Editing a minibinder against a bacterial DUF4259 protein

A phenylalanine on a loop marks one end of the binding site on this bacterial DUF4259 domain-containing protein. From there the site runs across a largely hydrophobic helical surface with charged residues around its rim. The binder is a 72-residue miniprotein.

Target sequence: MSVYLSIAPPDGFTRWEDADWDRWLREHPWEVAERVCSRGDWAIFLYQLRQHADRGRKLIEPLLEQLVNERPLSTEQAADLKTALVAARDELAKKPASLLEDTARASHFASPDDVQSMIAGTRSRVGREPTIAEVWSQVLDQVDKVLENAAKERRGVYFGNV

Starting binder: SRRREEDLRVVDVDLDRFPSAEDALFQVFLSYLYSGAFPLRYTLDGEEGVVVIESTRDLARFFREIRERFDR

In silico complex, binder last:
């Protein structure tokens, strides 16, 4: 299963049922919803984000609020997320991916082998020892793309976990 | 073959160890994202509870209930 990020609906919305969300995604073109990654990778990403970026909390808090309130994040919250994403990415760009190995060993839910595979694949792609930001570049790019589009459209965002 | 692990997928959490409901929810959320649906056995205020987490809606209901109790 995958995690999707989309621009929120333009009209007023009170509460979304899972079926309503699935219908929204089918009825609106791909340009408003982007696949970010697998659910497993998302869990690892969020855990490592919280461990390695002080501004990671600013990305995570709104996700938990969306979860609890069952409502899209507002335009203002999306703008705050964009700011936090840039700051967190800068922090992660200064840290070697080797730190993820120690974090994975301490984690109770992530396989160290999965993290090693991600680092090895990234090393192969960039041709040197990667940073944490480079390991997670595809996820960071997808989230940034939607947040930037939402800002241009003056809309909120929604993280879907189906 | 589609395999679920044994019934060992039960997640045990001592909510009294967390400094906030938000921290507790984050850990439960990560478990849901990584492992999928699971029975959650928890301790809060010294009392045991069980809830089945099958969706983000189940998480939302759980968190709202737990947040209310943390605020007591």
């Amino acid at each position: 299963m995958s995690v999707y990020l989309s621009i929120a609906p333009p009209d007023g919305f009170t509460r979304w049922e899972d079926a309503d969300w699935d219908r929204w995604l089918r009825e609106h073109p791909w340009e408003v919803a982007e696949r970010v990654c697998s659910r497993g990778d998302w869990a690892i990403f969020l855990y490592q984000l919280r461990q390695h970026a002080d501004r990671g909390r600013k990305l995570i808090e709104p996700l938990l609020e969306q979860l609890v309130n069952e409502r899209p994040l507002s335009t203002e919250q999306a703008a705050d997320l964009k700011t936090a994403l840039v700051a967190a990415r800068d922090e992660l760009a200064k840290k070697p991916a080797s730190l993820l190995e120690d974090t994975a060993r301490a984690s109770h839910f992530a396989s160290p082998d999965d993290v090693q595979s991600m680092i090895a694949g990234t090393r192969s792609r960039v041709g040197r020892e990667p940073t944490i930001a480079e390991v997670w570049s595809q996820v960071l790019d997808q989230v940034d793309k939607v947040l930037e589009n939402a800002a241009k459209e003056r809309r909120g965002v929604y993280f879907g976990n189906v | 073959s589609r395999r679920r692990e044994e019934d060992l997928r039960v997640v045990d959490v001592d909510l009294d160890r967390f400094p906030s409901a938000e921290d507790a929810l984050f850990q439960v959320f990560l478990s849901y994202l990584y492992s999928g649906a699971f029975p959650l056995r928890y301790t809060l205020d010294g009392e045991e509870g069980v809830v089945v987490i099958e969706s983000t809606r189940d998480l939302a209901r759980f968190f709202r209930e737990i947040r209310e109790r943390f605020d007591r």

Every structure and binding outcome here is a computer prediction, and none has been measured.

In the starting model, the binder's helix 2 sets Y34 against that phenylalanine, target F109. Along the same helix, L30 and L33 share target A43, F26 lies against target L46, R50 and I60, and D23 pairs with target R50. The binder's helix 3 covers target L67 and V68, and its R57 and R64 form salt bridges with target E70. Each variant is built on and compared with the reference, the best design so far, beginning with this one.

(1) L30D+Y34R+T56I greatly weakens predicted affinity. The binder can no longer be placed reliably, so only the old contacts are informative. Binder L30 lies against target A43, L46, Y47 and F109, binder Y34 packs beside it and hydrogen-bonds to the F109 backbone, and binder T56 touches target L67. Putting two charges on this nonpolar patch is probably costly, though the helix 3 edit cannot be judged separately.

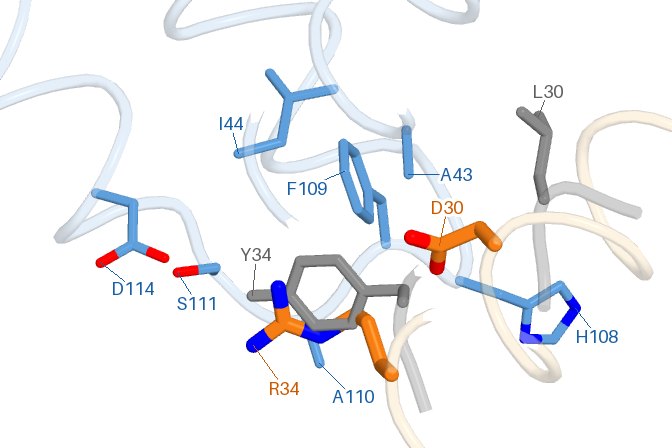
Binder edits Y34R and L30D, with old side chains in gray, new ones in orange and target residues, including A43, I44 and F109, in blue. Here and below, any dashes link polar atoms that lie close in one sampled model; the discussion ignores those that don't recur across predictions.

(2) Judged against the reference, E22F+F26W+L33D+R64M has a far looser predicted hold, again without a dependable pose. On helix 2, an aspartate replaces the leucine covering target W42 and A43, while bigger side chains replace those beside target L64 and I60. On helix 3, methionine cannot keep the salt bridge to target E70. Buried charge, crowding and the lost ion pair could all contribute.

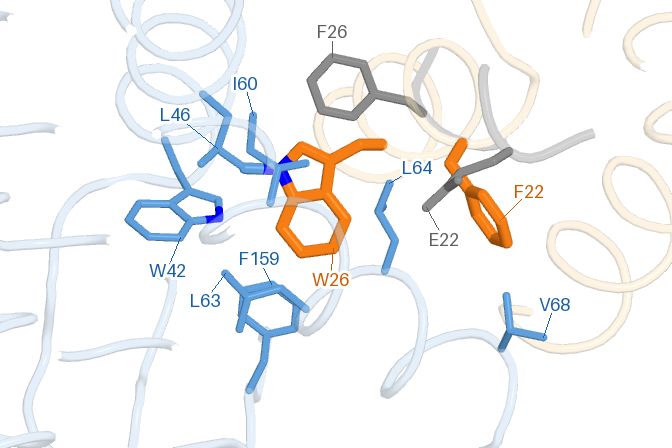
Binder edits F26W and E22F, with target residues including L46, I60 and L64.

(3) The L30A+Y34Q+G36T form is predicted to perform far worse than the reference. Binder A30 reaches only target F109, giving up A43, L46 and Y47. Binder Q34 keeps the backbone hydrogen bond but loses target G40, I44 and A110, and T36, in a binder loop, only grazes the target. The likely cost is lost nonpolar packing, which the surviving hydrogen bond does not make up for.

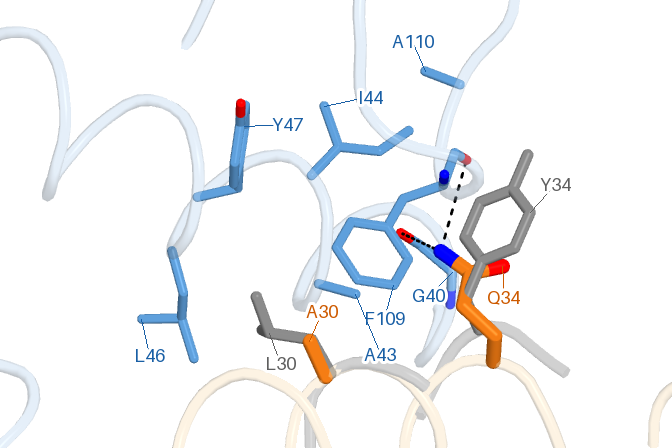
Binder edits Y34Q and L30A, with target residues including A43, Y47 and F109.

(4) For L25M+Y32F, the takeaway is that predicted binding improves. The contacts of these helix 2 residues do not explain it: M25 only brushes target L64 and V68, where leucine packs against L64 and L67, and F32 stays on target R39 without the backbone hydrogen bond. The benefit may be indirect, since binder F29 gains target L46 and binder F63 gains target L64 and L67. Both edits are carried forward in the new reference.

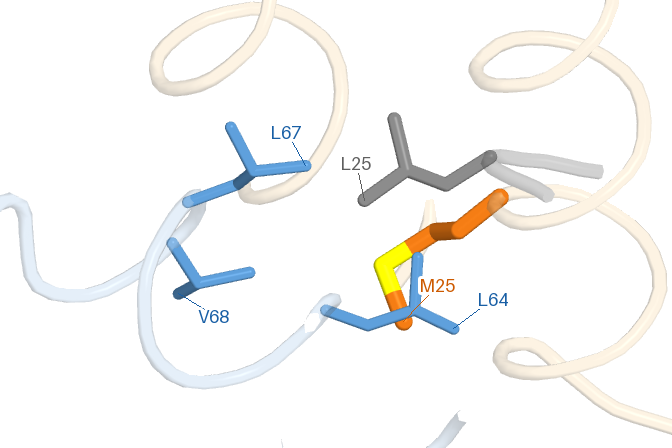
Binder edit L25M, with target L64, L67 and V68.

(5) So, V13I+S31N+F63L versus the reference: they are expected to bind about equally. Binder positions 13, on strand 1, and 31, on helix 2, have no lasting target contact before or after. On helix 3, the smaller L63 keeps target L67 and V68 but releases target L64, which binder M25 picks up. The packing seems merely redistributed, and the reference stays.

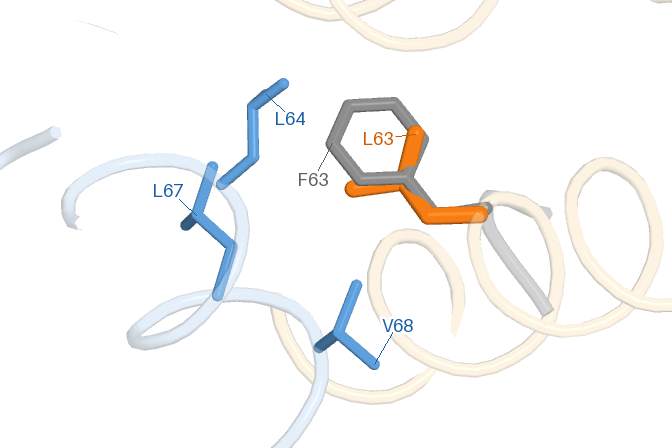
Binder edit F63L, with target L64, L67 and V68.

(6) E22K+F26V+L30R+L33V sharply lowers predicted affinity and leaves no trustworthy pose. All four edits fall on the contact face of helix 2. The valines are shorter than the residues that cover target L46, Y47 and W42, and their branching suits a helix less well. Arginine brings charge to the patch around target A43, and lysine forfeits a salt bridge with target R57. Any of these could matter.

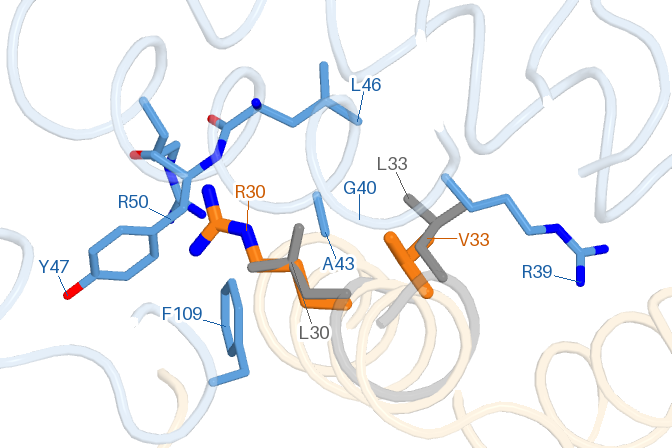
Binder edits L33V and L30R, laid onto the reference pose, with target residues including A43, Y47 and F109.

(7) Compared with the reference, E22V+F26V has a much looser modelled hold. Binder V22 rests against target R57 and E61 without the glutamate's salt bridge. Binder V26 still reaches target R50 and I60 but falls short of L46 and Y47, and binder L30 slips off target A43. Valine appears too small for the space the phenylalanine spans, although the two edits are not separated here.

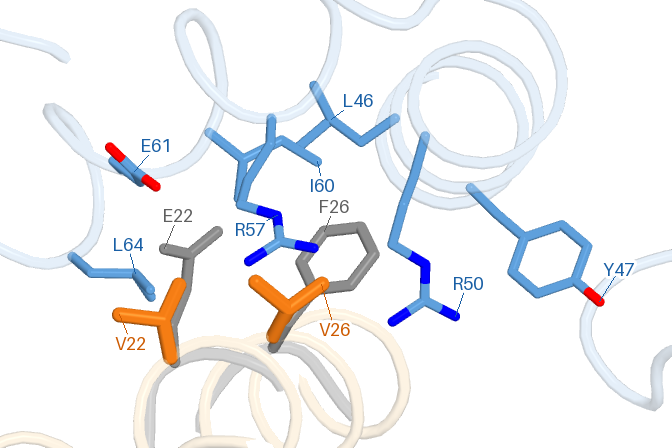
Binder edits F26V and E22V, with target residues including L46, Y47, R50 and E61.

(8) The D23E+R57E+R64Y form fares far worse than the reference in the prediction. Binder E23 keeps the salt bridge to target R50 but not the one to target R57. On helix 3, both salt bridges to target E70 disappear: E57 puts a like charge beside it, and Y64 skims target V68 without hydrogen-bonding to its backbone. Turning attraction into repulsion at this acidic edge is a plausible cause.

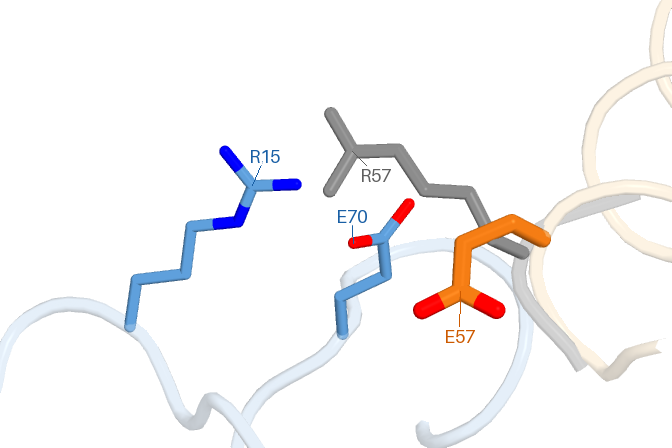
Binder edit R57E, with target R15 and E70.

(9) The upshot of F32Y+R67E is that computed binding deteriorates. Binder Y32 recovers the backbone hydrogen bond to target R39. Binder E67, on helix 3, still touches target V68 but loses the arginine's salt bridge to target E65. An acid near that glutamate may be unwelcome, or restoring tyrosine may undo part of the gain in variant 4.

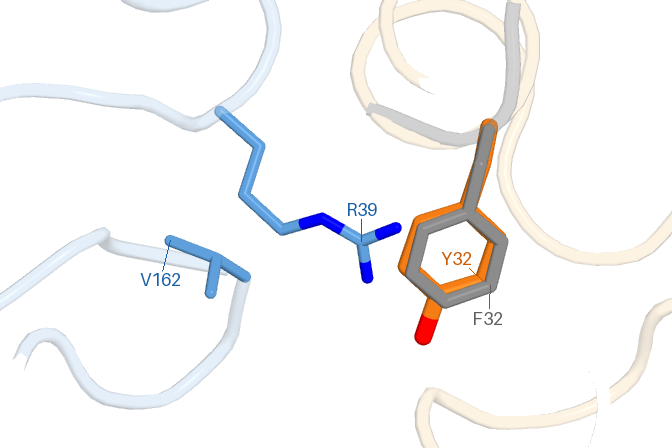
Binder edit F32Y, with target R39 and V162.

(10) Set D23E+F26W+Y34F+R57Y beside the reference, and the variant is predicted to bind far more weakly. Binder W26 touches the same residues as phenylalanine, and E23 retains target R50. The clearest losses are polar: binder E23 drops its bridge to target R57, F34 lacks the hydroxyl that bonds to the target F109 backbone, and Y57 leans on target E70 with no charge to offer. Packing alone seems a poor substitute, though the tryptophan's bulk could also hurt.

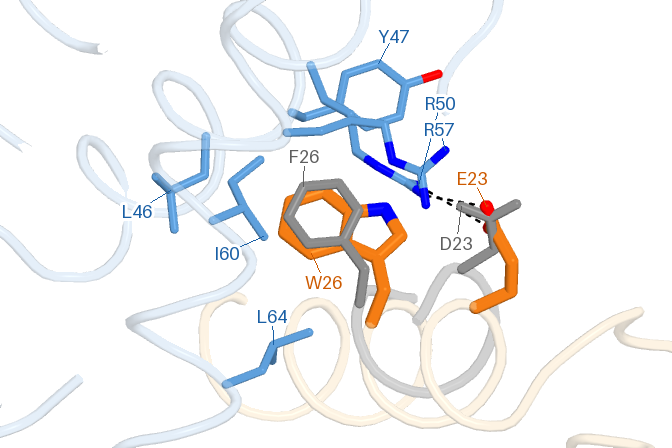
Binder edits F26W and D23E, with target residues including Y47, R50, R57 and I60.

(11) L30M+L33M+L59M+R64E cuts predicted affinity severely, and no reliable pose emerges. The three binder leucines cover target A43, W42 and L67, among others. Methionine is also hydrophobic, but it has a different shape and more flexibility to lose on binding. Meanwhile, an acid replaces the binder arginine paired with target E70, so the methionines cannot be blamed on their own.

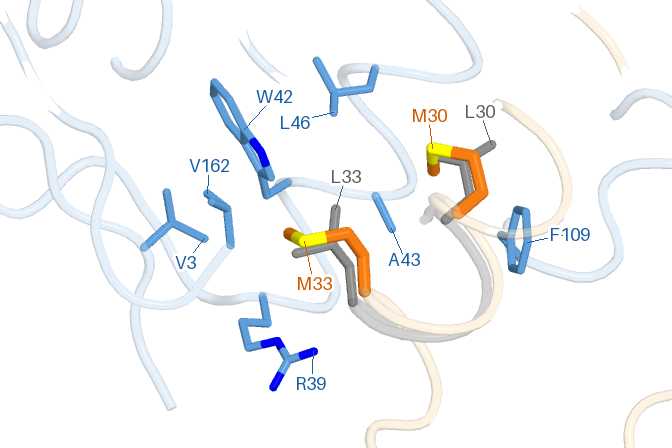
Binder edits L33M and L30M, with target residues including W42, A43 and F109.

(12) Relative to the reference, the expected hold of L30F+F32L+R64K is far looser, and the binder's placement is uncertain. A ring at binder position 30 may be too bulky between target A43, Y47 and F109, while L32 removes the flat face lying on target R39. Binder K64 preserves the charge, but lysine may not engage both target E70 and the V68 backbone as arginine does.

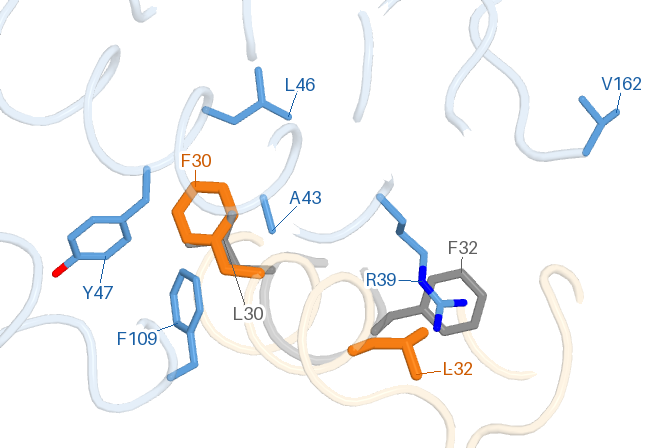
Binder edits L30F and F32L, with target residues including R39, A43, Y47 and F109.

(13) The V13I+E22T+S31N+F63L form is predicted to outperform the reference. It differs from the neutral variant 5 only by E22T, so that edit earns the credit in this background, and binder L63 again sits on target L67 and V68. Binder E22 pairs with target R57 but also lies close to target E61, whereas threonine hardly touches either. Relief from that like charge may outweigh the lost salt bridge. The earlier replacements of E22 all came with edits to binder F26, which could have masked such a benefit. All four edits pass into the reference.

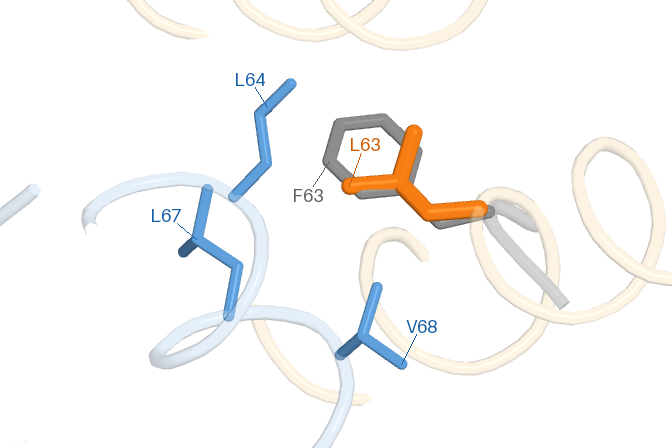
Binder edit F63L, with target L64, L67 and V68.

(14) With F29L+S35N+R67L, the result is that modelled binding improves. On helix 2, L29 keeps target L64 and L67 but gives up L46 and V162, and position 35 still has no steady partner. On helix 3, the new leucine loses the salt bridge to target E65 and only grazes target V68. These losses do not explain the gain, and no edit can be singled out. This variant becomes the reference.

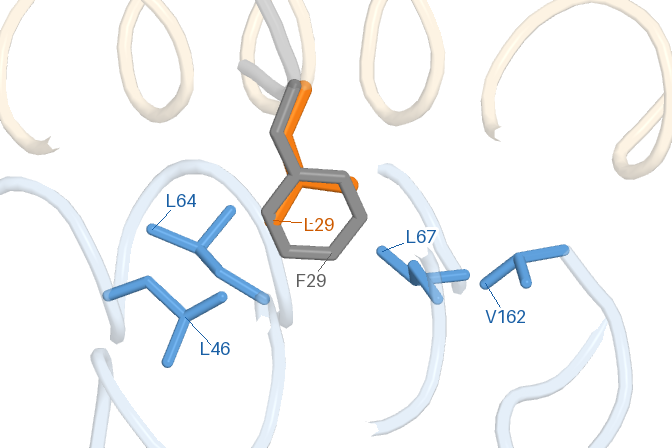
Binder edit F29L, with target L46, L64, L67 and V162.

(15) So, F26K+F32L versus the reference: the variant is expected to bind much more weakly, with no convincing pose. Binder F26 nestles among target L46, Y47, R50 and I60, where lysine would bury a positive charge beside an arginine. That looks unfavorable, but the binder also loses the ring that covers target R39 and V162.

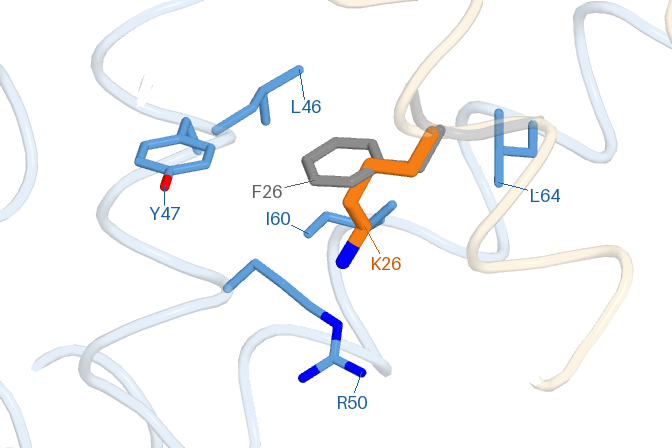
Binder edit F26K, laid onto the reference pose, with target residues including L46, Y47, R50 and I60.

(16) Q27L+R64F weakens predicted affinity. On helix 2, position 27 loses only a glancing contact with target F109. Binder F64 still lies on target V68, but the hydrogen bond to that backbone and the salt bridge to target E70 are gone, as is the bond from binder T56 to the target V162 backbone. These polar losses are the likelier explanation.

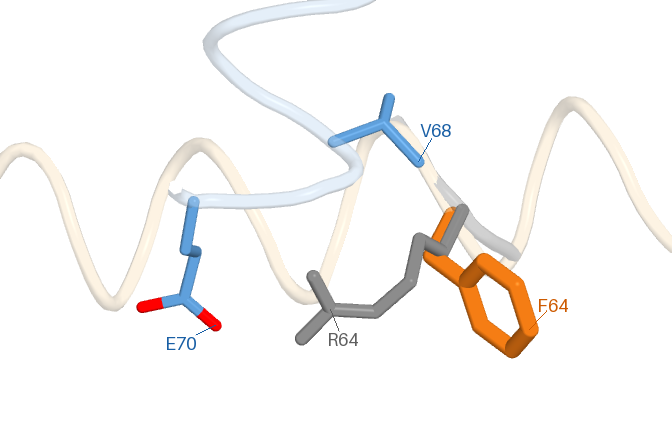
Binder edit R64F, with target V68 and E70.

(17) Judged against the reference, M25L+L59A has a far looser computed hold. Binder L25 touches target L64 just as methionine does, but A59, on helix 3, no longer reaches target L67. Contacts shift elsewhere too: binder A60 moves from target E70 to L67, and binder Y34 trades its hydrogen bond to target F109 for one to D114. Removing the leucine may let the binder settle differently, though the reversion at position 25 could share the blame.

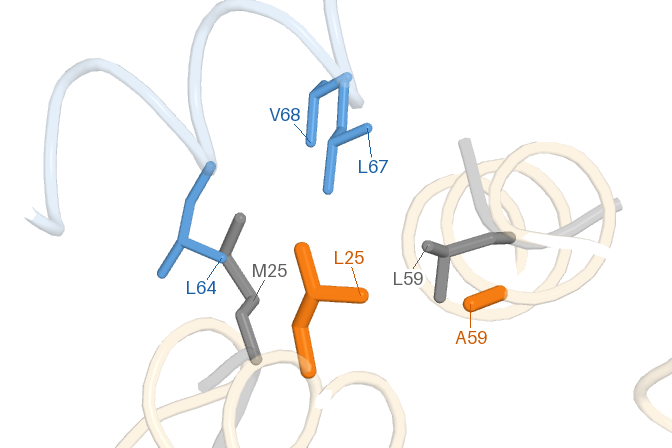
Binder edits M25L and L59A, with target L64, L67 and V68.

The best design is variant 14, which carries V13I+E22T+L25M+F29L+S31N+Y32F+S35N+F63L+R67L and is predicted to bind far better than the start.

Final binder: SRRREEDLRVVDIDLDRFPSATDAMFQVLLNFLYNGAFPLRYTLDGEEGVVVIESTRDLARFLREILERFDR

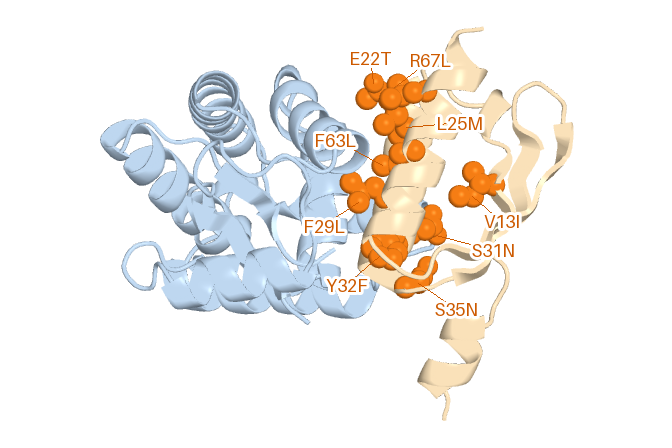
The final complex, with the target in pale blue, the binder in pale orange and side chains that differ from the start as orange spheres.

The predictions favor a hydrophobic face on binder helix 2 with closely fitted side chains: phenylalanine at 26 against target L46, Y47, R50 and I60, leucines at 30 and 33 around target A43, and tyrosine at 34 to pack against target F109 and bond to its backbone. Beside these, binder D23 pairs with target R50. On helix 3, they favor leucine at 59 over target L67 and arginines at 57 and 64 facing target E70. Every variant that alters one of these positions loses ground, though always with several edits at once, so their individual weights remain uncertain.

The predicted gains lie around that core. Neutral threonine at binder position 22, near target E61, has the most direct support, while methionine at 25, phenylalanine at 32 and leucines at 29 and 67 are favored only as parts of combinations. Binder position 63 accepts leucine or phenylalanine. The predictions argue against putting charge into the hydrophobic face, shrinking or enlarging its central side chains, and presenting acids to the target's E61, E65 and E70.